A valine near the end of a helix, touched by three antibody loops at once, sits at the center of this site on the NIF system FeS cluster assembly NifU C-terminal domain-containing protein from Myxococcia. None of the antibody Fv designs here has been made or tested; their structures and binding effects are all predictions.

Target sequence: MQQVIDDVLNPLLQKDASSIELLDVGEDEVVVRVTGRAAFGVGSEYVRSGVIEAALRKVVGDDCTIRIEKAIPKVKRRS

Starting Fv: VH: EVQLVQSGAEVKKPGSSVKVSCKASGGTFSSVLASWVRQAPGQGLEWMGGIIIVFGVTNYAQKFQGRVTITADESTSTAYMELSSLRSEDTAVYYCARGAGHSRGFEIWGQGTLVTVSS VL: NFMLTQPHSVSESPGKTVTISCTRSSGNKIGKTIYWYQQRPGSAPTTVIYRGDIRPSGVPDRFSGSIDSSSNSASLTISGLKTEDEADYYCQSIDLLTLIWVFGGGTKLTVL

A model of the two together, with the target as the first chain:
């Protein structure tokens, strides 16, 4: 799982000012956290479902839940 | 309905390499994961490595790291395993196995390919 | 890496029930990512249980799987044994982080 995050998903997302990290890998659930445009940008829902979830589904199959957490923006430090 | 068809038996000399193919045919199958498993005569199953076909991402058992190369051609639904620096201990039946993801394990197995390494 | 330990052989009479154990080495607890394969002589393996206790389509319901967290083991249970069940049985698991698969050593089931 970690290699798919590092070698496939992060290189793609970094081109869109985004990143992904693996929070947990369990028997019934994989949890990832998305930061940047893929979390809160315009069309971000399609990136999360159409790119991130779709890619992870190919690794885990149909019997595992994929949960995508979105990193909360740091409004106090907005540039 | 979906079958994995492997290339034929091979006889090899020590120090050479072997490349075994595994083609998915018949029906539609989302065969995203491919693994290679070997079985020496009278011995158990031993996982060698695998590939996530669509991403080209490979992982190998530590024992085979540096000697095994797994590749895939998604357009032909074919996976390949190449084992180099062959020794007599590498005499075994080599199986390919595939699944739609890890949750279902090895759903479909090829018929096996006997590789004999003899001096 | 972890290891999966199985008995080398088990035997039982037709119509009886046999249980084959699969114990994970220390460190990590065994979970649902346990798979069981049947291999008859001269044949490729076939799946009889996946994800601890689920039977693929076409596998008789006399095959069942279970997980015992207290002993860190999984079990394959075959009830109503038939002579056709005489085969080698392998358990298997995966490290979900690395996607490295591990087989148990295999168990020869003899139906006397």
């Amino acid at each position: 799982m970690q290699q798919v995050i590092d070698d496939v998903l992060n290189p793609l997302l970094q081109k869109d000012a985004s990143s992904i990290e693996l929070l947990d890998v369990g028997e019934d659930e994989v949890v990832v956290r998305v930061t940047g445009r893929a979390a809160f940008g315009v069309g971000s829902e399609y990136v999360r479902s159409g790119v991130i979830e779709a890619a992870l589904r190919k690794v885990v199959g149909d019997d595992c839940t994929i949960r995508i957490e979105k990193a909360i923006p740091k409004v106090k430090r907005r540039s | 309905e979906v079958q994995l068809v492997q290339s034929g038996a091979e006889v090899k000399k020590p120090g050479s390499s072997v490349k075994v193919s595994c083609k998915a045919s018949g029906g539609t199958f989302s065969s995203v994961l491919a693994s290679w498993v070997r079985q020496a005569p009278g011995q158990g199953l031993e996982w060698m490595g695998g590939i996530i076909i669509v991403f080209g991402v490979t992982n190998y058992a530590q024992k085979f790291q540096g000697r095994v190369t797994i590749t895939a051609d998604e357009s032909t639904s074919t996976a390949y395993m190449e084992l180099s620096s062959l020794r007599s201990e590498d005499t075994a039946v080599y199986y390919c196995a595939r699944g739609a993801g890890h949750s279902r394990g090895f759903e479909i197995w090829g018929q096996g390919t006997l590789v004999t390494v003899s001096s | 890496n972890f290891m999966l330990t199985q008995p080398h052989s088990v035997s039982e009479s037709p119509g009886k029930t046999v249980t084959i154990s699969c114990t994970r080495s220390s460190g990590n607890k065994i979970g649902k990512t346990i798979y069981w394969y049947q291999q008859r002589p001269g044949s490729a393996p076939t799946t009889v249980i996946y994800r601890g206790d689920i039977r693929p389509s076409g596998v008789p319901d006399r095959f069942s799987g279970s997980i015992d967290s207290s002993s860190n083991s999984a079990s394959l249970t075959i009830s109503g044994l038939k002579t056709e069940d005489e085969a080698d049985y392998y358990c298997q698991s995966i490290d979900l982080l690395t996607l490295i698969w591990v087989f148990g050593g295999g168990t020869k089931l003899t139906v006397l």

Numbering runs sequentially along each chain. Antibody residues are marked heavy or light, and unmarked residues are the target's. The central valine, V59, lies in a helical patch with V8, A55 and K58. The site also includes the N-terminal M1 and Q2 and the acidic loop residues E27, D28 and D63. Each variant is built on the running best and compared with it, and its edits carry forward only if it ranks better.

What happens with light G31→H, at a CDR-L1 glycine that only grazes E27? The variant ranks worse than the start. It has no reliable modelled pose, so contacts cannot explain the result, though the loop may need glycine's small size or flexibility.

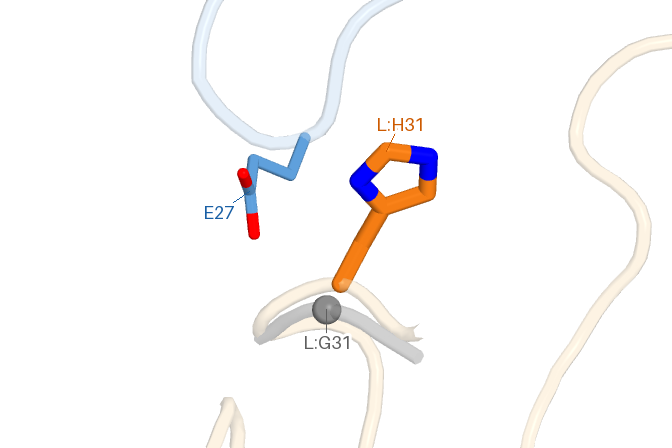
Light G31→H is shown beside E27, with the old residue in gray, the new side chain in orange and the target's residue in blue. Dashes in these pictures mark polar contacts in a single prediction; the description keeps to bonds found in a majority of the models.

How do heavy L33→V and light R51→E fare together? The CDR-H1 leucine brushes K58 and V59, while the CDR-L2 arginine forms a salt bridge with D28 and a hydrogen bond to the E27 backbone. Predicted affinity falls sharply, and the pose is uncertain. A negative charge facing an acidic loop is a likely cause, but the two edits cannot be separated.

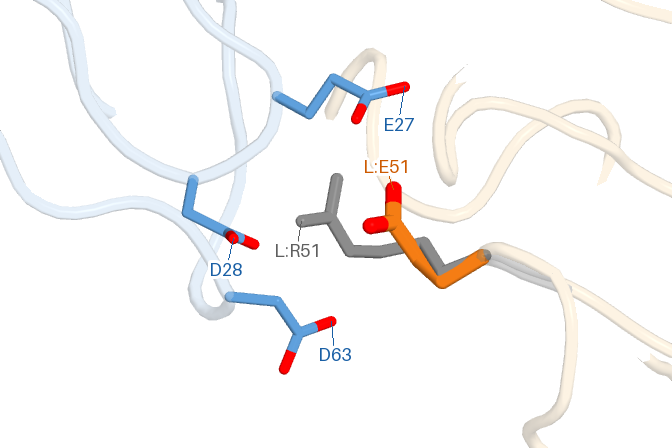
Light R51→E appears with E27, D28 and D63, the variant laid onto the earlier design's pose.

What about heavy I52→W with light L99→K? The CDR-H2 isoleucine rests against V59, and the CDR-L3 leucine against M1 and V59. This is a far poorer predicted binder, with no dependable placement on the target. Tryptophan may crowd the central valine, lysine may bring a charge onto a nonpolar surface, or both.

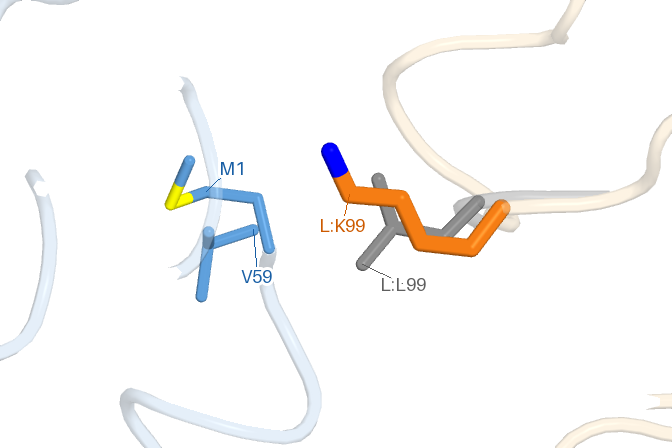
Light L99→K is drawn with M1 and V59.

What follows from heavy R104→L and light R51→L? The CDR-H3 arginine pairs with D63, and the light arginine holds D28 and the E27 backbone. The result is a large predicted loss. No trustworthy pose emerges, but leucine cannot form either salt bridge, which plausibly leaves the acidic residues without partners.

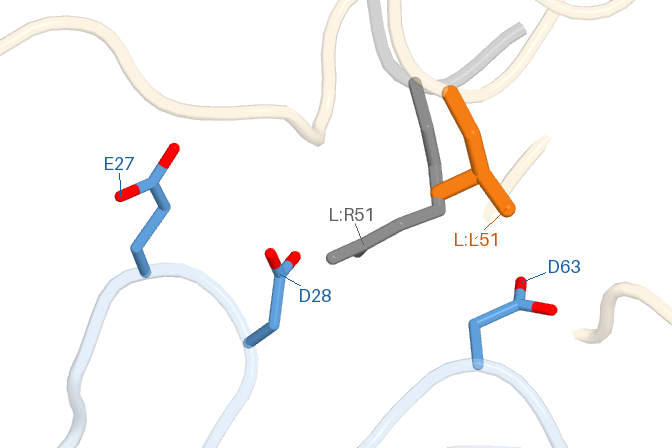
Light R51→L is seen near E27, D28 and D63.

How does the design respond to heavy H102→V and light L97→Y? The CDR-H3 histidine lies against V59 and shares a backbone hydrogen bond with it. The CDR-L3 leucine bonds through its backbone to M1 and Q2 and touches Q2 and V25. Predicted affinity rises, and this becomes the running best.

Heavy V102 makes backbone bonds to both V59 and V60. Light Y97 keeps the backbone bonds, adds a hydrogen bond to Q2 and lies against Q2 and L22. Nearby, heavy R104 switches from D63 to D62 and heavy S103 reaches the D62 backbone, while heavy V54 leaves K58. A better seated CDR-H3 may explain the gain, though neither edit is isolated.

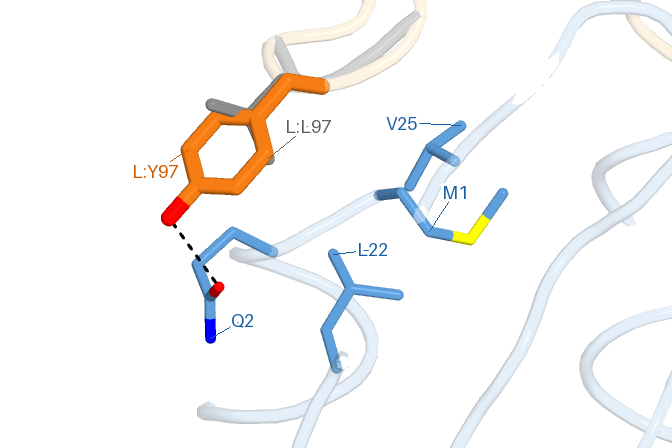
Light L97→Y is shown among M1, Q2, L22 and V25.

What does heavy V102→S do, where valine bonds to the backbones of V59 and V60? It ranks worse. Serine keeps only the V59 bond, heavy S103 and heavy R104 lose D62, and light T33 loses a hydrogen bond to E27. Valine's branched, nonpolar side chain probably helps hold the loop in position.

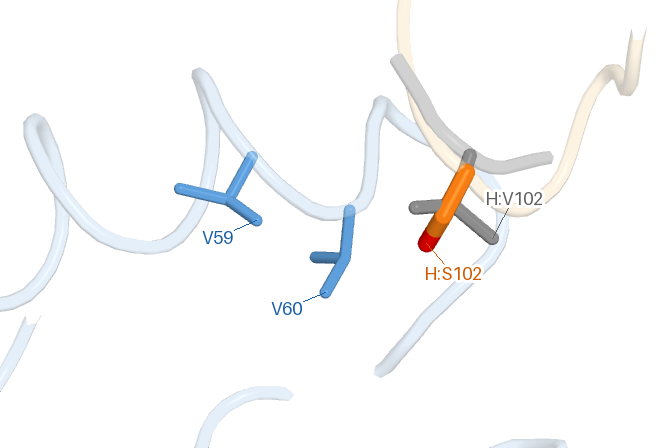
Heavy V102→S appears beside V59 and V60.

What is the effect of heavy R104→N, at the arginine now paired with D62? Predicted affinity falls. Asparagine finds no lasting contact, and light K32 loses its backbone bond to E27. A short, neutral side chain seems to lack the reach and charge that suit this acidic loop.

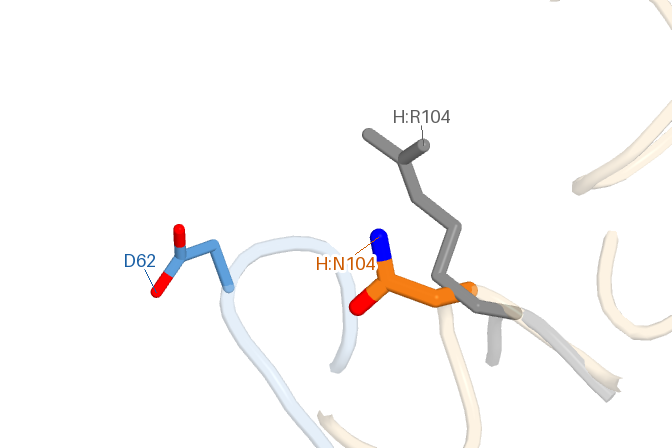
Heavy R104→N is drawn with D62.

How do light T33→N and light R51→N compare with the running best? The CDR-L1 threonine lies against E27 and bonds to it through both backbone and side chain, and the arginine holds D28 and the E27 backbone. The pair brings a predicted loss. Light N33 bonds only to the E27 backbone, light N51 turns to D63, and CDR-H3 lets go of D62. A new salt bridge from light R24 to E27 apparently does not compensate.

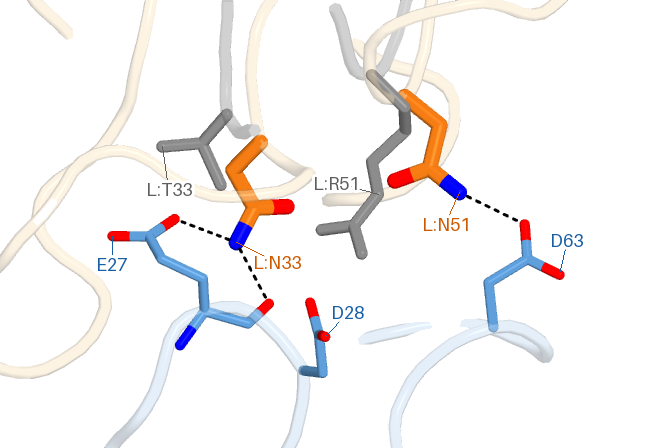
Light R51→N and light T33→N are shown with E27, D28 and D63.

What comes of heavy F55→Y with light Y97→P? The CDR-H2 phenylalanine covers V8 and A55, while the tyrosine bonds to M1 and Q2 and touches L22. The variant is a poorer predicted binder. Heavy Y55 keeps the same partners, and light P97 retains the backbone bonds and meets V25, but hydrogen bonds from heavy S103 to V60 and light L96 to M1 disappear. A hydroxyl may be unwelcome on the nonpolar patch, although either edit could be responsible.

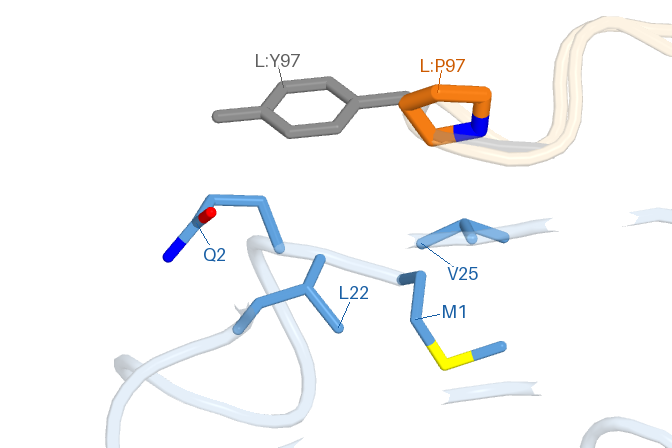
Light Y97→P is seen with M1, Q2, L22 and V25.

And light T33→S with light Y97→L, replacing the threonine on E27 and the tyrosine on M1, Q2 and L22? Predicted affinity is about level, so the running best stays. Serine preserves the hydrogen bonds to E27, and leucine the backbone bonds to M1 and Q2. The lost side-chain contacts seem dispensable, which suggests that heavy V102 mattered more than light Y97 in their joint gain.

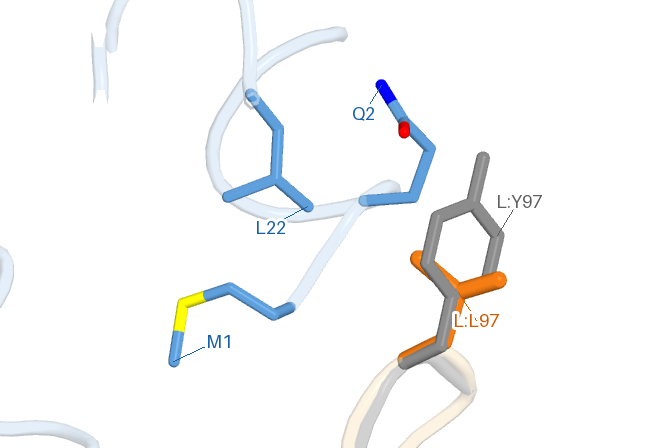
Light Y97→L appears with M1, Q2 and L22.

Where do heavy V102→M and light T33→K land? The valine bonds to the backbones of V59 and V60, and the threonine holds E27. They rank worse. Methionine leans on both target valines but bonds only to V59, while lysine still bonds to E27. Heavy S103 gives up V60 and D62 for D63, so the longer methionine may displace CDR-H3, though the lysine could also contribute.

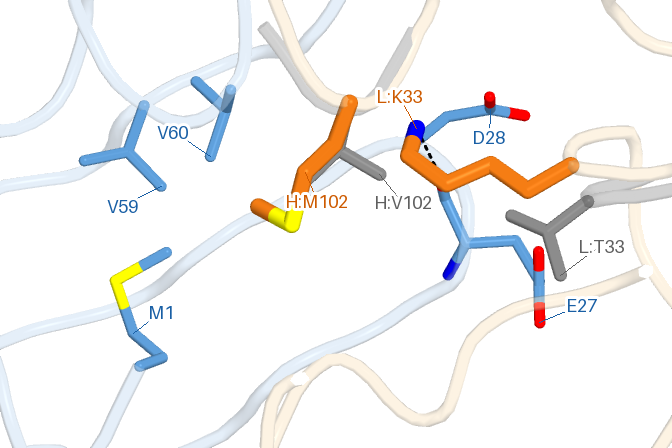
Heavy V102→M and light T33→K are drawn with M1, E27, D28, V59 and V60.

What changes with light L99→M, at a leucine now resting on M1? The variant ranks about the same and is not kept. Methionine touches V59 instead, and light Y97 gains hydrogen bonds to D24 and the V25 backbone. This looks like an even trade of nonpolar contacts, with no evident benefit from the added bonds.

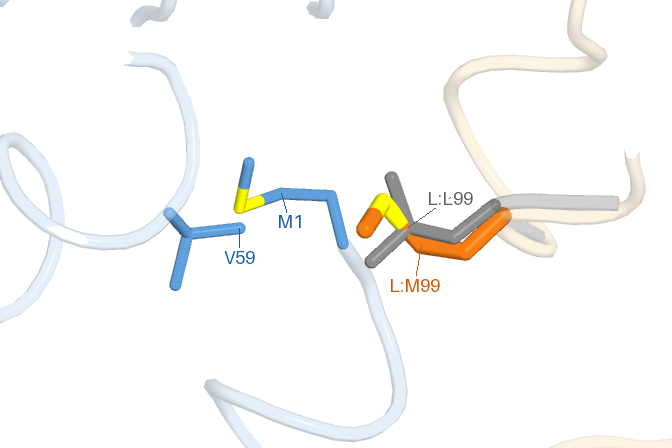
Light L99→M is shown near M1 and V59.

How does light R51→Q fare alone, at the arginine holding D28 and the E27 backbone? It is a predicted loss. Glutamine merely skims D63, light K32 loses its salt bridge to D28, and CDR-H3 loses D62. This single edit supports the idea that a positive charge here helps organize contacts across both acidic loops.

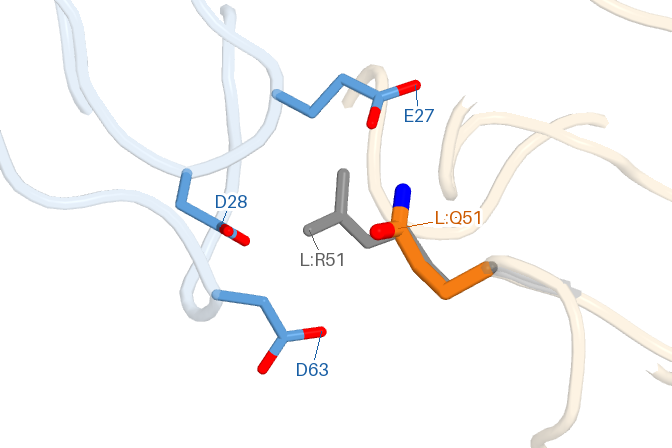
Light R51→Q appears among E27, D28 and D63.

What about heavy G101→N, at a CDR-H3 glycine in faint contact with K58, V59, V60 and G61? This is a better predicted binder and becomes the running best. Asparagine settles against V60 and G61, heavy V102 presses on V59, and heavy S103 bonds to D63. Some hydrogen bonds to the V60 and D62 backbones are lost, so filling the space beside the helix end seems to outweigh them.

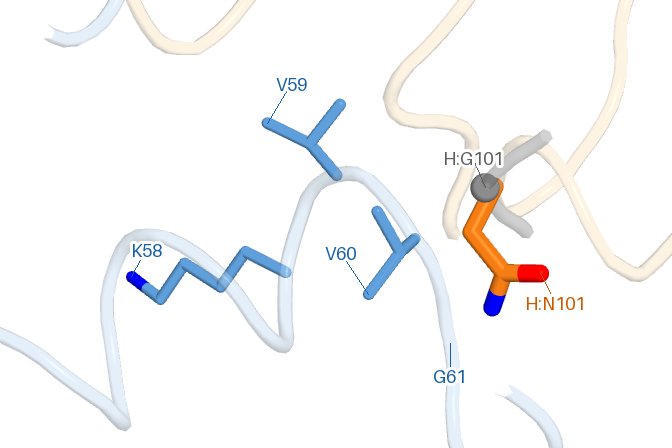
Heavy G101→N is seen with K58, V59, V60 and G61.

What do heavy F55→S and light Y97→H do together? The phenylalanine now spans V8, A55 and V59, and the tyrosine bonds to M1 and Q2 while touching L22 and V25. Predicted affinity falls steeply. Serine scarcely reaches V8, whereas histidine keeps the backbone bonds and rests on Q2. Uncovering the hydrophobic patch is the likelier cause, though it is not tested alone.

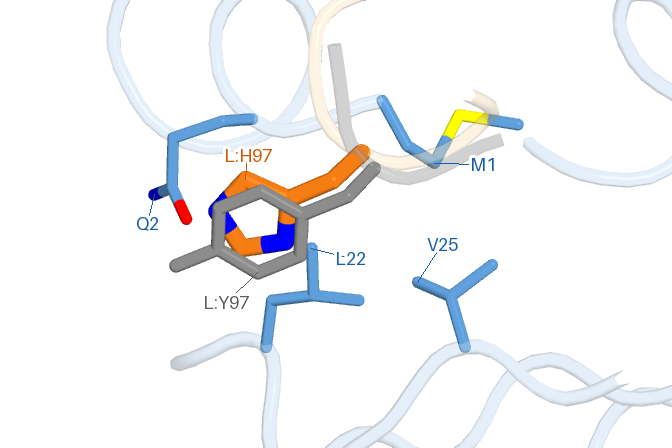
Light Y97→H is drawn with M1, Q2, L22 and V25.

How does light I94→L with light Y97→L turn out? The CDR-L3 isoleucine has no persistent target contact, and the tyrosine engages M1, Q2, L22 and V25. There is little predicted change, and neither edit is kept. Light L94 stays clear of the target, and light L97 makes only the backbone bonds to M1 and Q2, which again appear to be that position's main job.

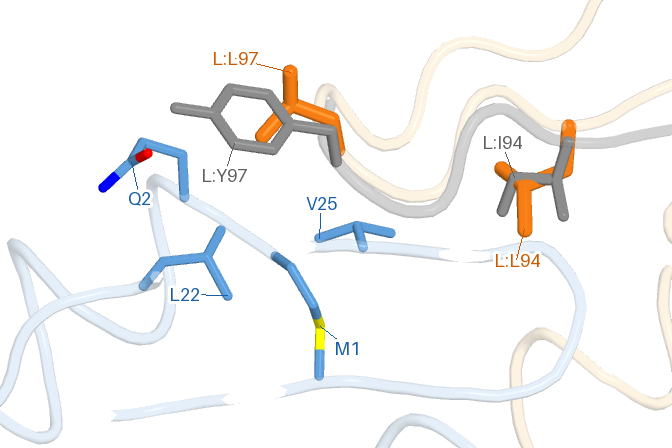
Light Y97→L and light I94→L are shown with M1, Q2, L22 and V25.

What results from light I54→K with light Y97→P? This isoleucine, in CDR-L2, makes no regular contact, and the tyrosine still meets M1, Q2, L22 and V25. The variant ranks better and takes over as the running best. Proline keeps the backbone bonds and touches V25, while lysine only just reaches D63. Salt bridges form from light K32 to D28 and light R51 to D63, and light L96 meets G26.

Extra positive charge may suit the acidic surface, and proline may steady its loop. Since proline also appears in a poorer variant, alongside heavy Y55, its own effect remains unsettled.

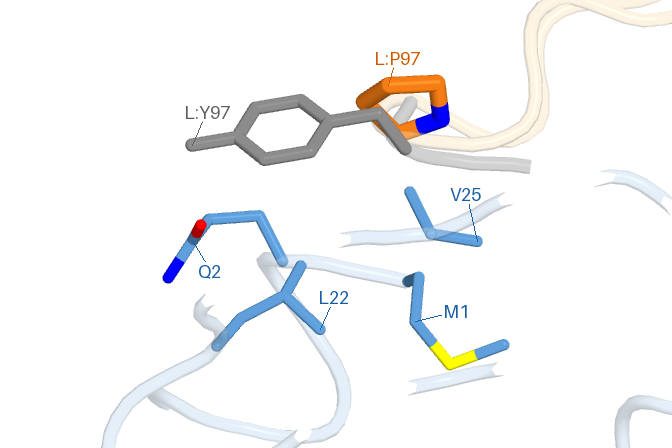
Light Y97→P appears beside M1, Q2, L22 and V25.

What does heavy V32→S do, at a CDR-H1 valine lying against K58? Predicted affinity holds roughly steady, and the valine stays. Serine makes a hydrogen bond to the K58 backbone, which presumably offsets the lost packing.

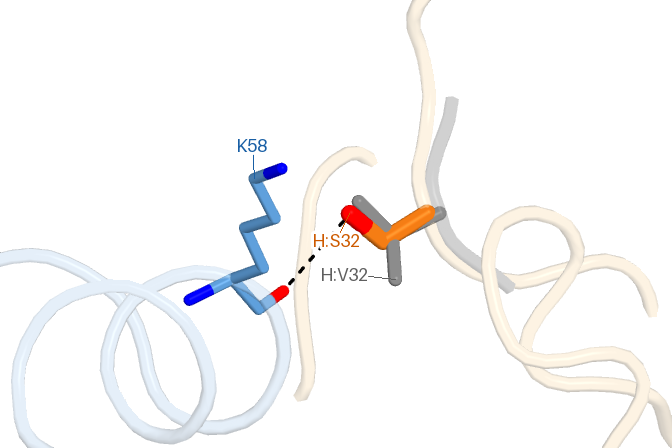
Heavy V32→S is drawn next to K58.

Which design is best overall? It carries heavy G101→N, heavy H102→V, light I54→K and light L97→P. It ranks far better than the start, and its interface is predicted with confidence.

Final Fv: VH: EVQLVQSGAEVKKPGSSVKVSCKASGGTFSSVLASWVRQAPGQGLEWMGGIIIVFGVTNYAQKFQGRVTITADESTSTAYMELSSLRSEDTAVYYCARGANVSRGFEIWGQGTLVTVSS VL: NFMLTQPHSVSESPGKTVTISCTRSSGNKIGKTIYWYQQRPGSAPTTVIYRGDKRPSGVPDRFSGSIDSSSNSASLTISGLKTEDEADYYCQSIDLPTLIWVFGGGTKLTVL

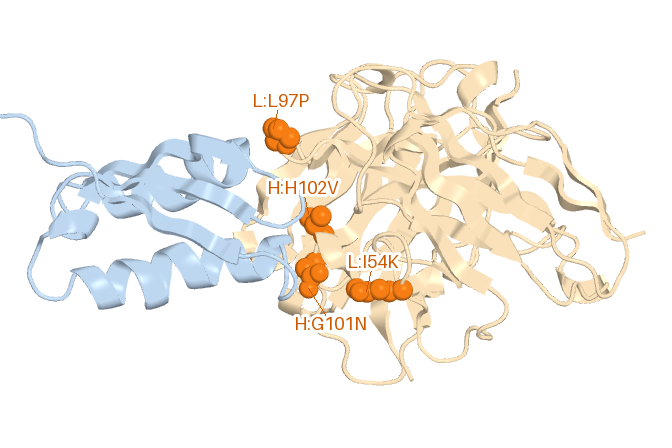
The whole final complex shows the target in pale blue and the binder in pale orange, with side chains that differ from the start as orange spheres.

What, then, does this target want from a binder? On the helical patch, the predictions favor nonpolar side chains, with heavy F55 across V4, V8, A55 and V59, heavy I52 on V59, and leucine or methionine at light 99 nearby. At the helix end they favor asparagine at heavy 101 and a compact valine at heavy 102, whose backbone bonds to V59.

Along the acidic loops, they favor positive charge, above all light R51, supported by light K32 and perhaps light K54. Arginine is also preferred at heavy 104, although it has no steady contact in the final model. A small hydroxyl side chain at light 33 suits E27. Light 97 holds M1 and Q2 through its backbone, and leucine, tyrosine and proline can all serve there.

The predictions argue against removing either arginine, or placing serine at heavy 102 or histidine at light 31. With less certainty, because these edits come in pairs, they also disfavor a small or more polar residue at heavy 55, extra bulk at heavy 52 or heavy 102, and a charge at light 99.